User: The site I want to bind offers a strand with backbone groups available for hydrogen bonding, flanked by greasy side chains and acidic ones. How can one binder suit all three? The target is the phage integrase SAM-like domain-containing protein from Myroides, possibly just one domain of it, and the binder is a nanobody.

Target: MQITIPVPTYLKKYLCVKYGNIKHVSKRTSLGIYLLDLLETDFNPKEILPTTGDDAYILDLSEFYANTLGVSLNVAKINNISNYLDKIFREHLFEFILIHKERTGRELPAIREFLEYYSITENDFKYETLYRDYKRFKERNPIKKGTRKIKRP

Starting nanobody: QVQLVESGGGLVQAGGSLRLSCAVSGRTKLIQLLGWFRQAPGKEREFVATITWSDGSTLYADSVKGRFTISRDTAKNMVFLQMNSLKIEDTALYYCAVSWVLVSPEQQRRLNPNYWGQGTQVTVSS

Folding the sequences together gives this model.
């Protein structure tokens, strides 16, 4: 069973590097547990949140889920998956920038390194949008002096 | 968003033919399956036919096998339903629909498509 998730191109590039061209979903990972729980929940939101982007990412599930999910899968659930995957990307990007800034005092080299690793261009993800969202991330997660394990991209 | 526009419905005598068309626009990269469904007055909407967008594989309801043919034009983003040997029982509002989910042929009959067209009326007279 394959599900096509609407994603912007920057998110597709990130997911393809992180998981490959198609992500097999299973209960062996925390991502898989969350996605399967979301898909199995009998949830009918009154308002469908919009998604952005013209690109698509494929999730692969066992045919076991086709018997239970194929008739209950809706646009709202697919959009929630897209938004969750985008949250994973943004949290990873901003945590990477924050950690490198604490070590070097420099944000721009960290931003450039991360985006280059995932082949994300200015046309894919505008710098002004990135910086605005990073500023909001910093406000919610103020820098604390202390030791943290540094994560590579 | 995907937008679906059906055309080609009308009034036809029993034993006659019609060709339905569905123009698909918007986020077409999301499409895995396209299909035709129909709803007669006082009845539930029923499966008629599906086509897998990527490879052109088809599935038909038993009531239309050998009479109806679904086809696609990927260059023009169009889906067609050729309806031959029409019966009075084929009278219904015919819907084009799309799914972002690819399932096995056994599950496609129970599929709940993500987007629906407005429908085109097919009326078969004696």
């Amino acid at each position: 069973m394959q599900i096509t998730i609407p994603v912007p191109t920057y998110l597709k590039k990130y997911l393809c590097v992180k998981y490959g061209n198609i992500k097999h979903v299973s209960k062996r990972t925390s991502l898989g547990i969350y996605l399967l729980d979301l898909l199995e929940t009998d949830f009918n939101p009154k308002e469908i949140l919009p998604t952005t982007g013209d690109d698509a990412y494929i999730l692969d599930l066992s045919e076991f889920y086709a018997n239970t999910l194929g008739v209950s899968l809706n646009v709202a659930k697919i959009n929630n998956i897209s938004n969750y995957l985008d949250k994973i990307f943004r949290e990873h990007l901003f945590e990477f920038i924050l950690i490198h800034k604490e070590r070097t005092g420099r944000e721009l080299p960290a931003i450039r390194e991360f985006l280059e690793y995932y082949s994300i261009t200015e046309n894919d993800f505008k710098y002004e949008t990135l910086y605005r969202d990073y500023k909001r991330f910093k406000e919610r997660n103020p820098i604390k002096k202390g030791t943290r394990k540094i994560k590579r991209p | 968003q995907v937008q679906l526009v059906e055309s080609g419905g009308g009034l036809v005598q029993a034993g006659g033919s019609l060709r339905l068309s569905c123009a698909v626009s918007g986020r077409t990269k999301l499409i895995q399956l396209l299909g035709w469904f129909r709803q007669a007055p006082g009845k539930e909407r029923e499966f008629v036919a599906t086509i897998t967008w990527s490879d052109g594989s088809t599935l038909y309801a038993d009531s239309v096998k050998g009479r109806f043919t679904i086809s696609r034009d990927t260059a023009k983003n169009m889906v067609f339903l050729q309806m031959n040997s029409l019966k009075i029982e084929d009278t219904a509002l015919y819907y084009c629909a799309v799914s972002w989910v690819l399932v096995s042929p056994e599950q496609q009959r129970r599929l709940n498509p993500n987007y629906w067209g407005q429908g085109t009326q097919v009326t078969v007279s004696s």

Expert: Every structure and binding outcome here is computed, not measured. Numbering runs sequentially along each chain, without an antibody scheme.

In the binder's CDR3 loop, W100 and L102 pair backbone to backbone with target T4 and Q2, while V101 rests against target M1, I3 and L73. From CDR1, R27 hydrogen-bonds to target T51 and G53, K29 forms a salt bridge with target D55, and Q32 hydrogen-bonds to target T4. This design is the first incumbent, the best so far, on which the next step builds.

User: Is the variant with V to I at position 103 and S to E at position 104 worse at binding than the incumbent?

Expert: Yes, it is predicted to be worse, so neither mutation stays. Binder V103 lies against target M1, and S104 grazes target E63. The variant cannot be placed reliably, so its contacts are unknown. A glutamate might repel E63, but the larger isoleucine could also be responsible.

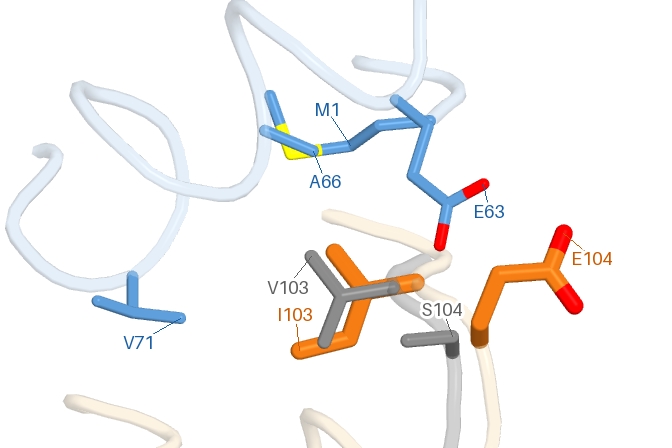
V to I at position 103 and S to E at position 104, with old side chains gray, new ones orange, and target M1, E63, A66 and V71 blue. Only one of the repeated predictions is pictured each time, with dashes for its possible hydrogen bonds; the text goes by what most predictions agree on, which may be fewer bonds.

User: Tell me whether W to P at position 100 improves affinity.

Expert: Yes, predicted affinity improves greatly, and P100 is carried forward. Proline gives up tryptophan's packing against target P6 and I78 but keeps the backbone hydrogen bonding with target T4. The contacts alone don't explain the gain. Proline restricts its own backbone, so it may hold CDR3 in a shape suited to strand pairing.

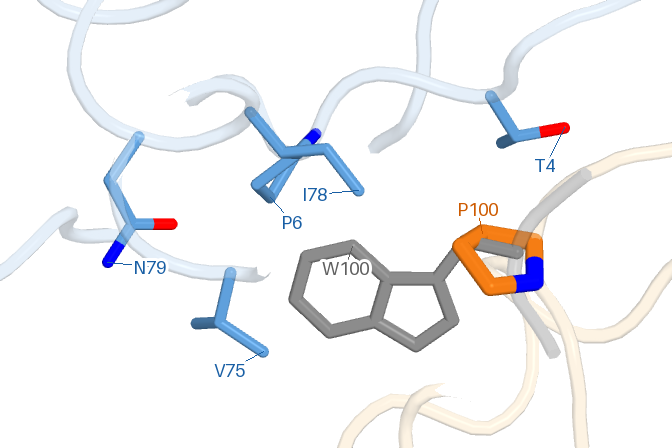
W to P at position 100, beside target T4, P6 and I78.

User: What is the expected outcome of K to R at position 29 with V to M at position 103?

Expert: Binding is likely much impaired, and the incumbent stands. Binder K29 pairs with target D55 and V103 touches target M1, whereas the variant has no dependable pose. Arginine keeps the positive charge, which casts some suspicion on the longer methionine, though neither mutation is isolated.

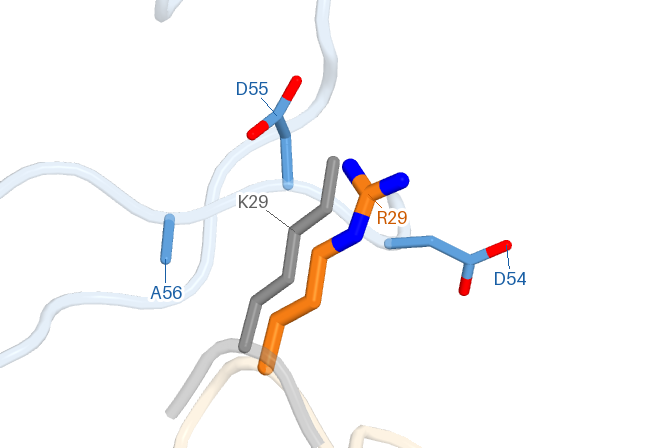
K to R at position 29, beside target D54, D55 and A56.

User: Is binding diminished with L to V at position 30 and N to V at position 114?

Expert: No, it is predicted to be enhanced, and both are kept. Binder V30 meets target T4 and P6 as leucine does. Where N114 only skims the surface, V114 settles against target L73, N74 and V75, a largely nonpolar patch that plausibly suits valine. Elsewhere, binder P100 gains packing with target T4 and N112 bonds to the backbone of target G70, while Q107 loses its bond to target N67. The credit belongs to the pair.

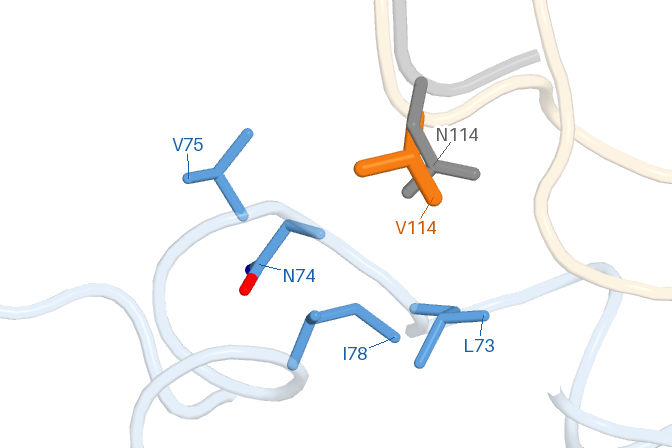
N to V at position 114, beside target L73, N74, V75 and I78.

User: Say whether Q to L at position 32 raises binding.

Expert: It doesn't; it lowers predicted binding sharply, so Q32 stays. Leucine touches target Q2 and T4 but cannot make glutamine's hydrogen bond to T4. Bonds from binder S104 to target E63 and from N112 to target G70 also disappear. Nonpolar contact seems a poor substitute for a polar partner here.

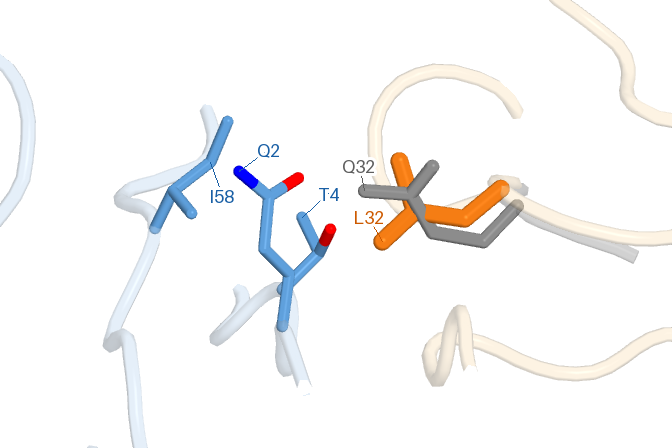
Q to L at position 32, beside target Q2, T4 and I58.

User: Is the variant with R to Q at position 27 and L to M at position 34 a worse binder?

Expert: No, it is modelled as better and becomes the incumbent. Binder Q27 keeps arginine's contact with target P6 and its bonds to the T51 side chain and G53 backbone, giving up the packing and backbone bond at T51. Neither residue at binder position 34 touches the target steadily. Binder Q107 regains its bond to target N67, while V30 leaves target T4 and N112 leaves target G70. These exchanges don't clearly explain the gain.

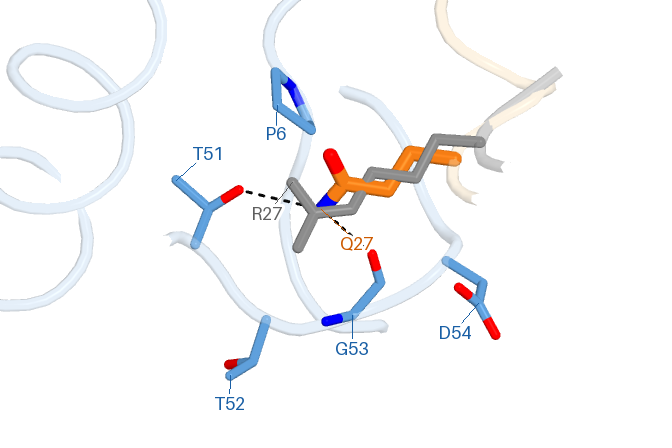
R to Q at position 27, beside target P6, T51 and G53.

User: Does S to R at position 104 improve affinity?

Expert: No, computed affinity is about steady, and S104 stays. Serine hydrogen-bonds to target E63 through its backbone and side chain, while arginine only brushes it. Despite the opposite charges, no salt bridge appears.

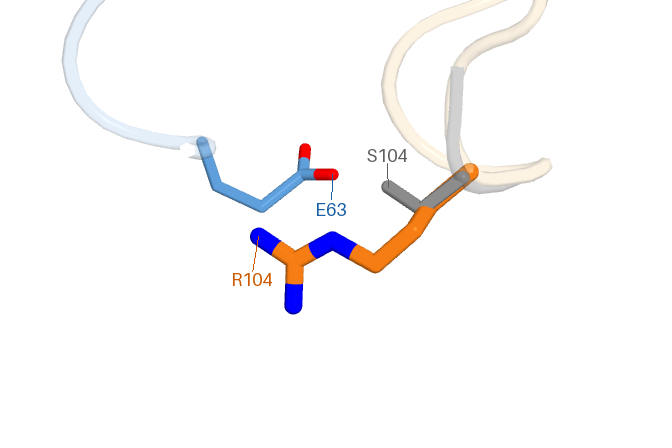
S to R at position 104, beside target E63.

User: Report the expected outcome of S to Q at position 104.

Expert: Likely comparable to the incumbent, which remains. Glutamine leans against target E63 without serine's hydrogen bonds, and binder Q107 loses its bond to target N67. Those bonds appear dispensable, perhaps because water competes for exposed polar groups.

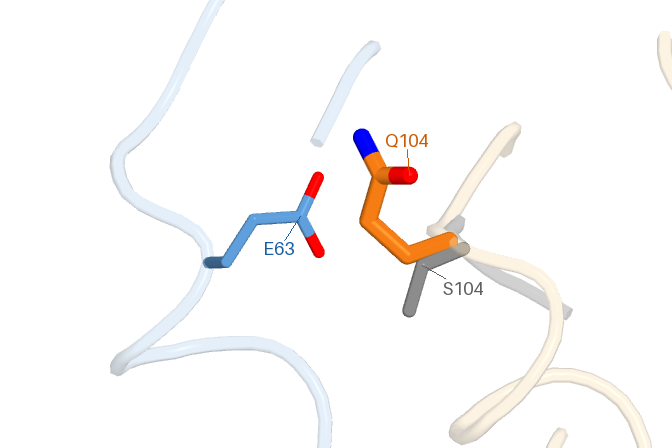
S to Q at position 104, beside target E63.

User: Is binding diminished with V to A at position 103 and Q to L at position 107?

Expert: No, predicted binding is enhanced, and both mutations carry forward. Binder A103 still reaches target M1. L107 trades glutamine's bond to target N67 for broader packing, adding target M1 and E63 to A66, and P100 now meets target I78. The smaller alanine may make room for leucine around M1, but their effects aren't separated.

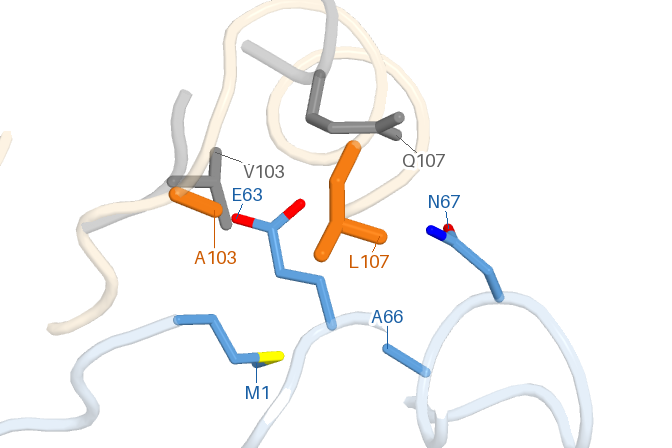
Q to L at position 107 and V to A at position 103, beside target M1, E63, A66 and N67.

User: Say whether P to R at position 100 raises binding.

Expert: It doesn't; predicted binding falls steeply, and P100 stays. Proline bonds to target T4 through its backbone and nestles against T4 and I78. Arginine yields no trustworthy pose. A long, charged side chain probably fits poorly here, and proline's backbone restraint is gone.

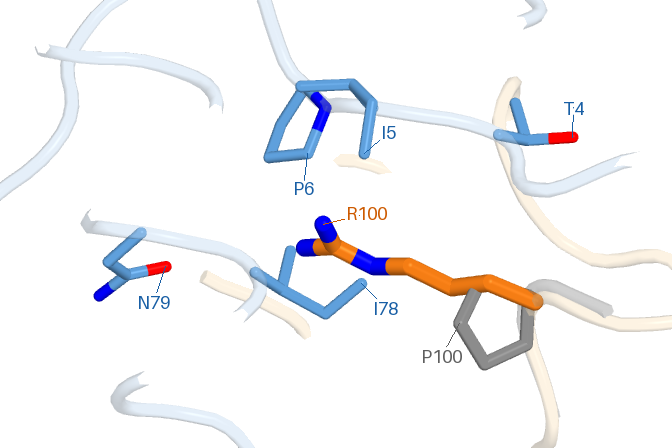
P to R at position 100, with the variant laid onto the earlier design's pose, beside target T4, P6 and I78.

User: Is the variant with P to W at position 100 and L to Y at position 111 worse?

Expert: Yes, far worse in the prediction, so it is dropped. Binder L111 hardly reaches the target, whereas Y111 contacts target M1, V71 and S72 and bonds to the V71 backbone. However, W100, while keeping strand pairing and target I78, loses proline's other interactions with T4, and V101 leaves target I3. The earlier single mutation between W and P suggests tryptophan is the liability.

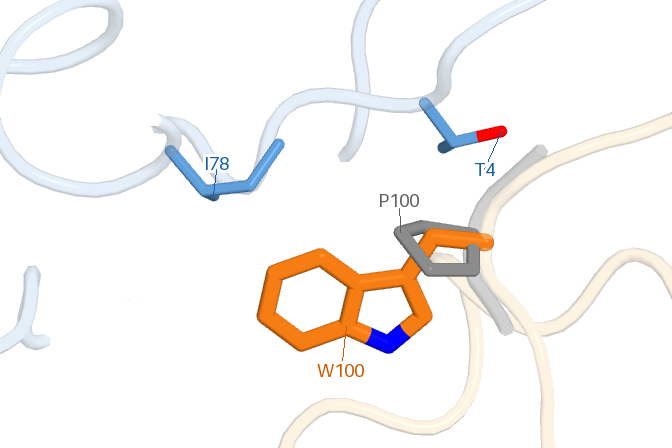
P to W at position 100, beside target T4 and I78.

User: Tell me whether V to T at position 101 with S to F at position 104 improves affinity.

Expert: No, predicted affinity drops heavily, and neither is kept. The binder shifts, and neither new residue holds a steady contact. Gone are V101's packing with target M1, I3 and L73, S104's bonds to target E63, and packing by binder K29 and P100. Threonine's hydroxyl may be unwelcome in that greasy cluster, though phenylalanine's bulk could contribute.

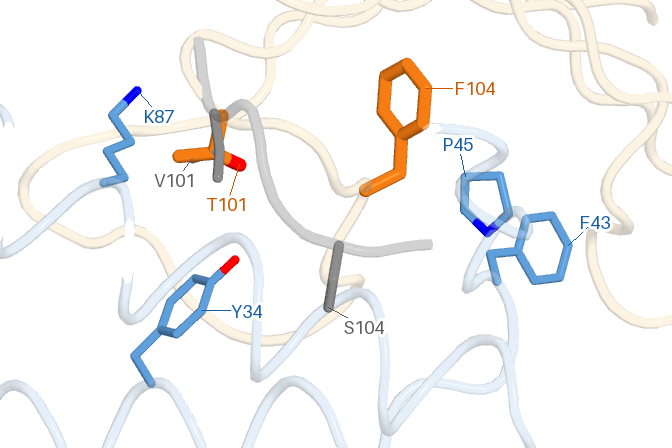
V to T at position 101 and S to F at position 104, with the old binder laid onto the new pose, showing target Y34, F43, P45 and K87.

User: What is expected from P to W at position 100 with V to N at position 114?

Expert: Binding is likely much impaired, so the incumbent holds. Both mutations restore starting residues. Binder W100 stays paired with target T4 but loses packing there and reaches target N74 and V75. N114 gives up valine's hold on that patch, merely grazing target L73. Binder V101 loses target I3 and L73, and Q27 loses target P6, suggesting that the disturbance spreads.

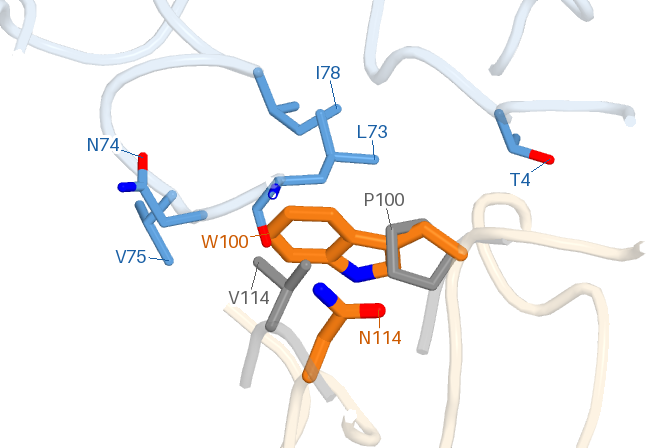
P to W at position 100 and V to N at position 114, beside target T4, L73, N74, V75 and I78.

User: Is binding diminished with V to Y at position 30 and A to Y at position 103?

Expert: Yes, modelled binding is greatly diminished, and both are discarded. Binder V30 sits against target P6 and A103 against target M1, but the tyrosine variant has no reliable placement. Either ring might be too large.

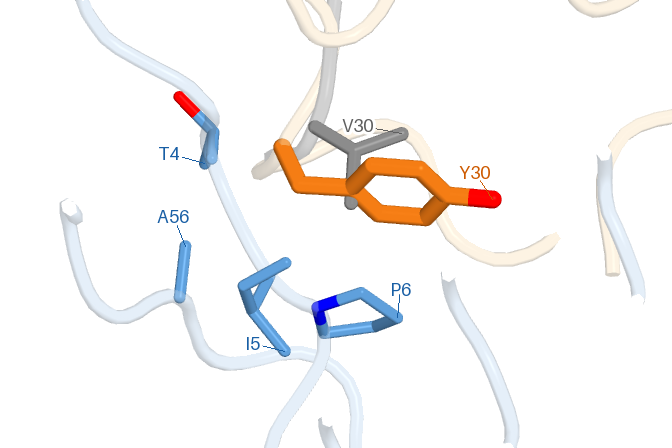
V to Y at position 30, beside target T4, I5, P6 and A56.

User: Say whether L to R at position 102 with A to L at position 103 raises binding.

Expert: It doesn't; it lowers expected binding, leaving the incumbent in place. Binder R102 preserves backbone pairing with target Q2, and L103 still touches target M1. Yet L107 loses target M1 and A66, and V101 loses target L73. Crowding at position 103 would fit the other variants there, although arginine may share the blame.

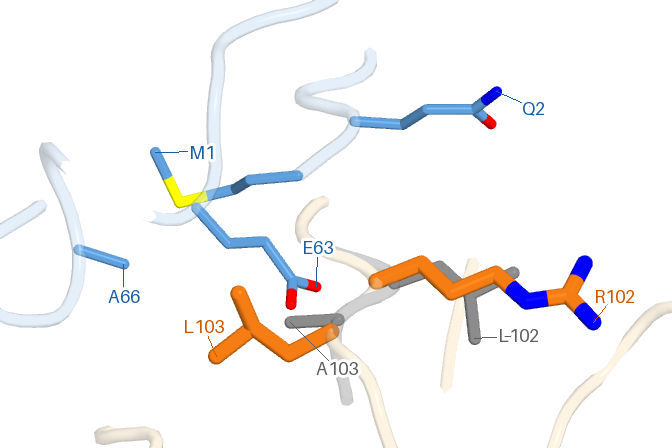
A to L at position 103 and L to R at position 102, beside target M1, Q2, E63 and A66.

User: Is the variant with K to S at position 29 and S to L at position 104 worse?

Expert: Yes, it is predicted to bind less well and is set aside. Binder S29 still touches target D55 and bonds to the D54 backbone, but lysine's salt bridge is lost. L104 scarcely meets target E63, serine's bonding partner, and V101 loses target L73. Since position 104 tolerates arginine and glutamine, the missing charge at 29 is a plausible but unproven cause.

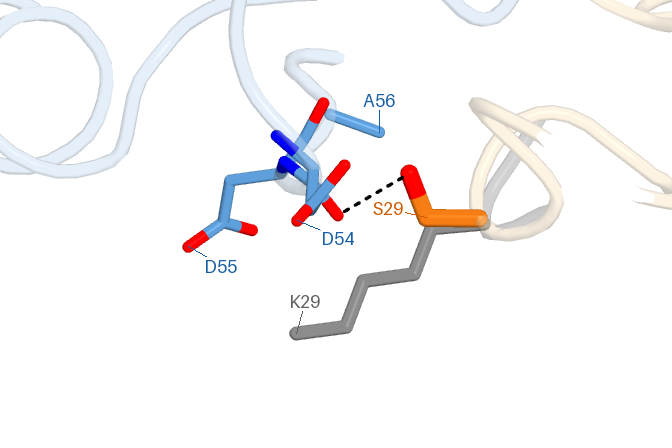
K to S at position 29, beside target D54, D55 and A56.

User: Does Q to S at position 27 improve affinity?

Expert: No, predicted affinity is roughly unchanged, so Q27 stays. Serine keeps the bond to the backbone of target G53 but loses target P6 and T51. Binder P100 also loses target I78, and V101 loses target M1. The contacts don't show why this costs so little.

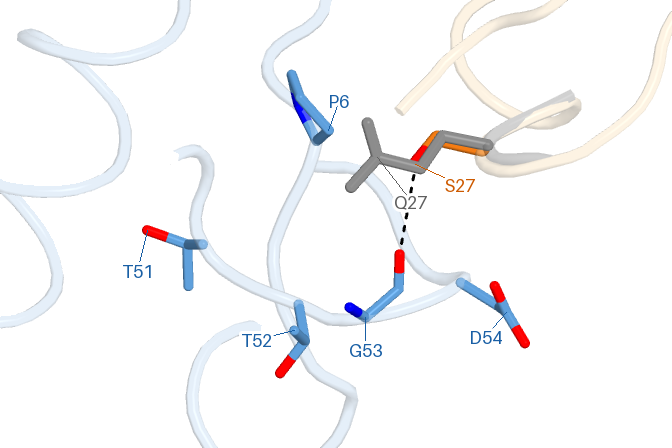
Q to S at position 27, beside target P6, T51 and G53.

User: Report the expected outcome of V to Q at position 30 with P to H at position 100.

Expert: Likely severely impaired, and neither is adopted. Binder Q30 adds target T4 to valine's contact with P6. H100 keeps strand pairing and target I78 but loses proline's other interactions with T4. Although binder Q32 gains packing there, Q27 loses target P6 and T51, and K29 loses its salt bridge to target D55. Removing proline may again be the cause, but glutamine cannot be cleared.

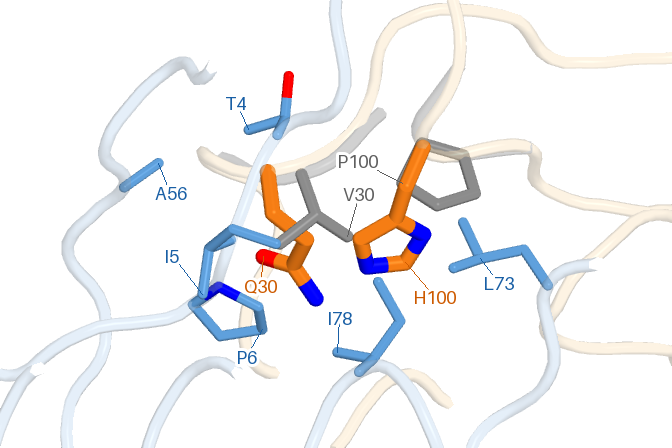
P to H at position 100 and V to Q at position 30, beside target T4, P6 and I78.

User: Which design is best overall?

Expert: The incumbent carrying Q27, V30, M34, P100, A103, L107 and V114. It is predicted to bind far better than the start, with a confidently modelled interface.

Final nanobody: QVQLVESGGGLVQAGGSLRLSCAVSGQTKVIQLMGWFRQAPGKEREFVATITWSDGSTLYADSVKGRFTISRDTAKNMVFLQMNSLKIEDTALYYCAVSPVLASPELQRRLNPVYWGQGTQVTVSS

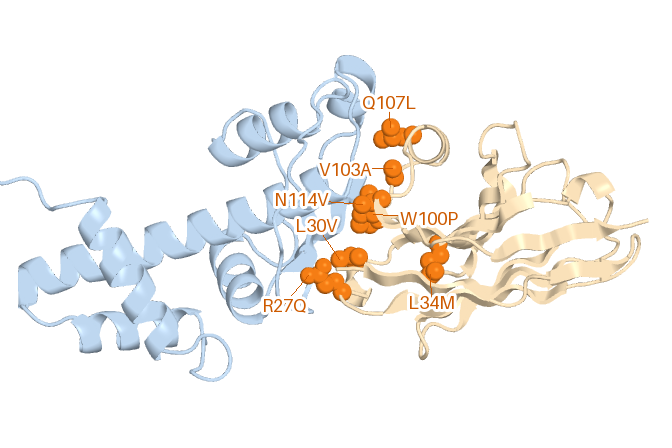
The whole final complex, with the target pale blue, the binder pale orange, and side chains that differ from the start as orange spheres.

User: What does this target want from a binder?

Expert: The predictions favor a CDR3 that pairs with target T4 and Q2 through the backbone of positions 100 and 102, with proline at 100 the best-supported choice. Around it they favor aliphatic side chains: V101 against target M1, I3 and L73, a small A103 and a larger L107 around target M1, and V114 against target L73 to V75. Those preferences rest on paired mutations and are less certain.

In CDR1, they favor glutamine at 32 to hydrogen-bond with target T4 and, more tentatively, lysine at 29 for target D55 and a compact residue at 30 by target P6. Binder positions 27 and 104 accept several polar residues. The predictions argue against replacing P100 or swapping Q32's amide for a greasy side chain, and probably against making position 101 polar or adding bulk at 103.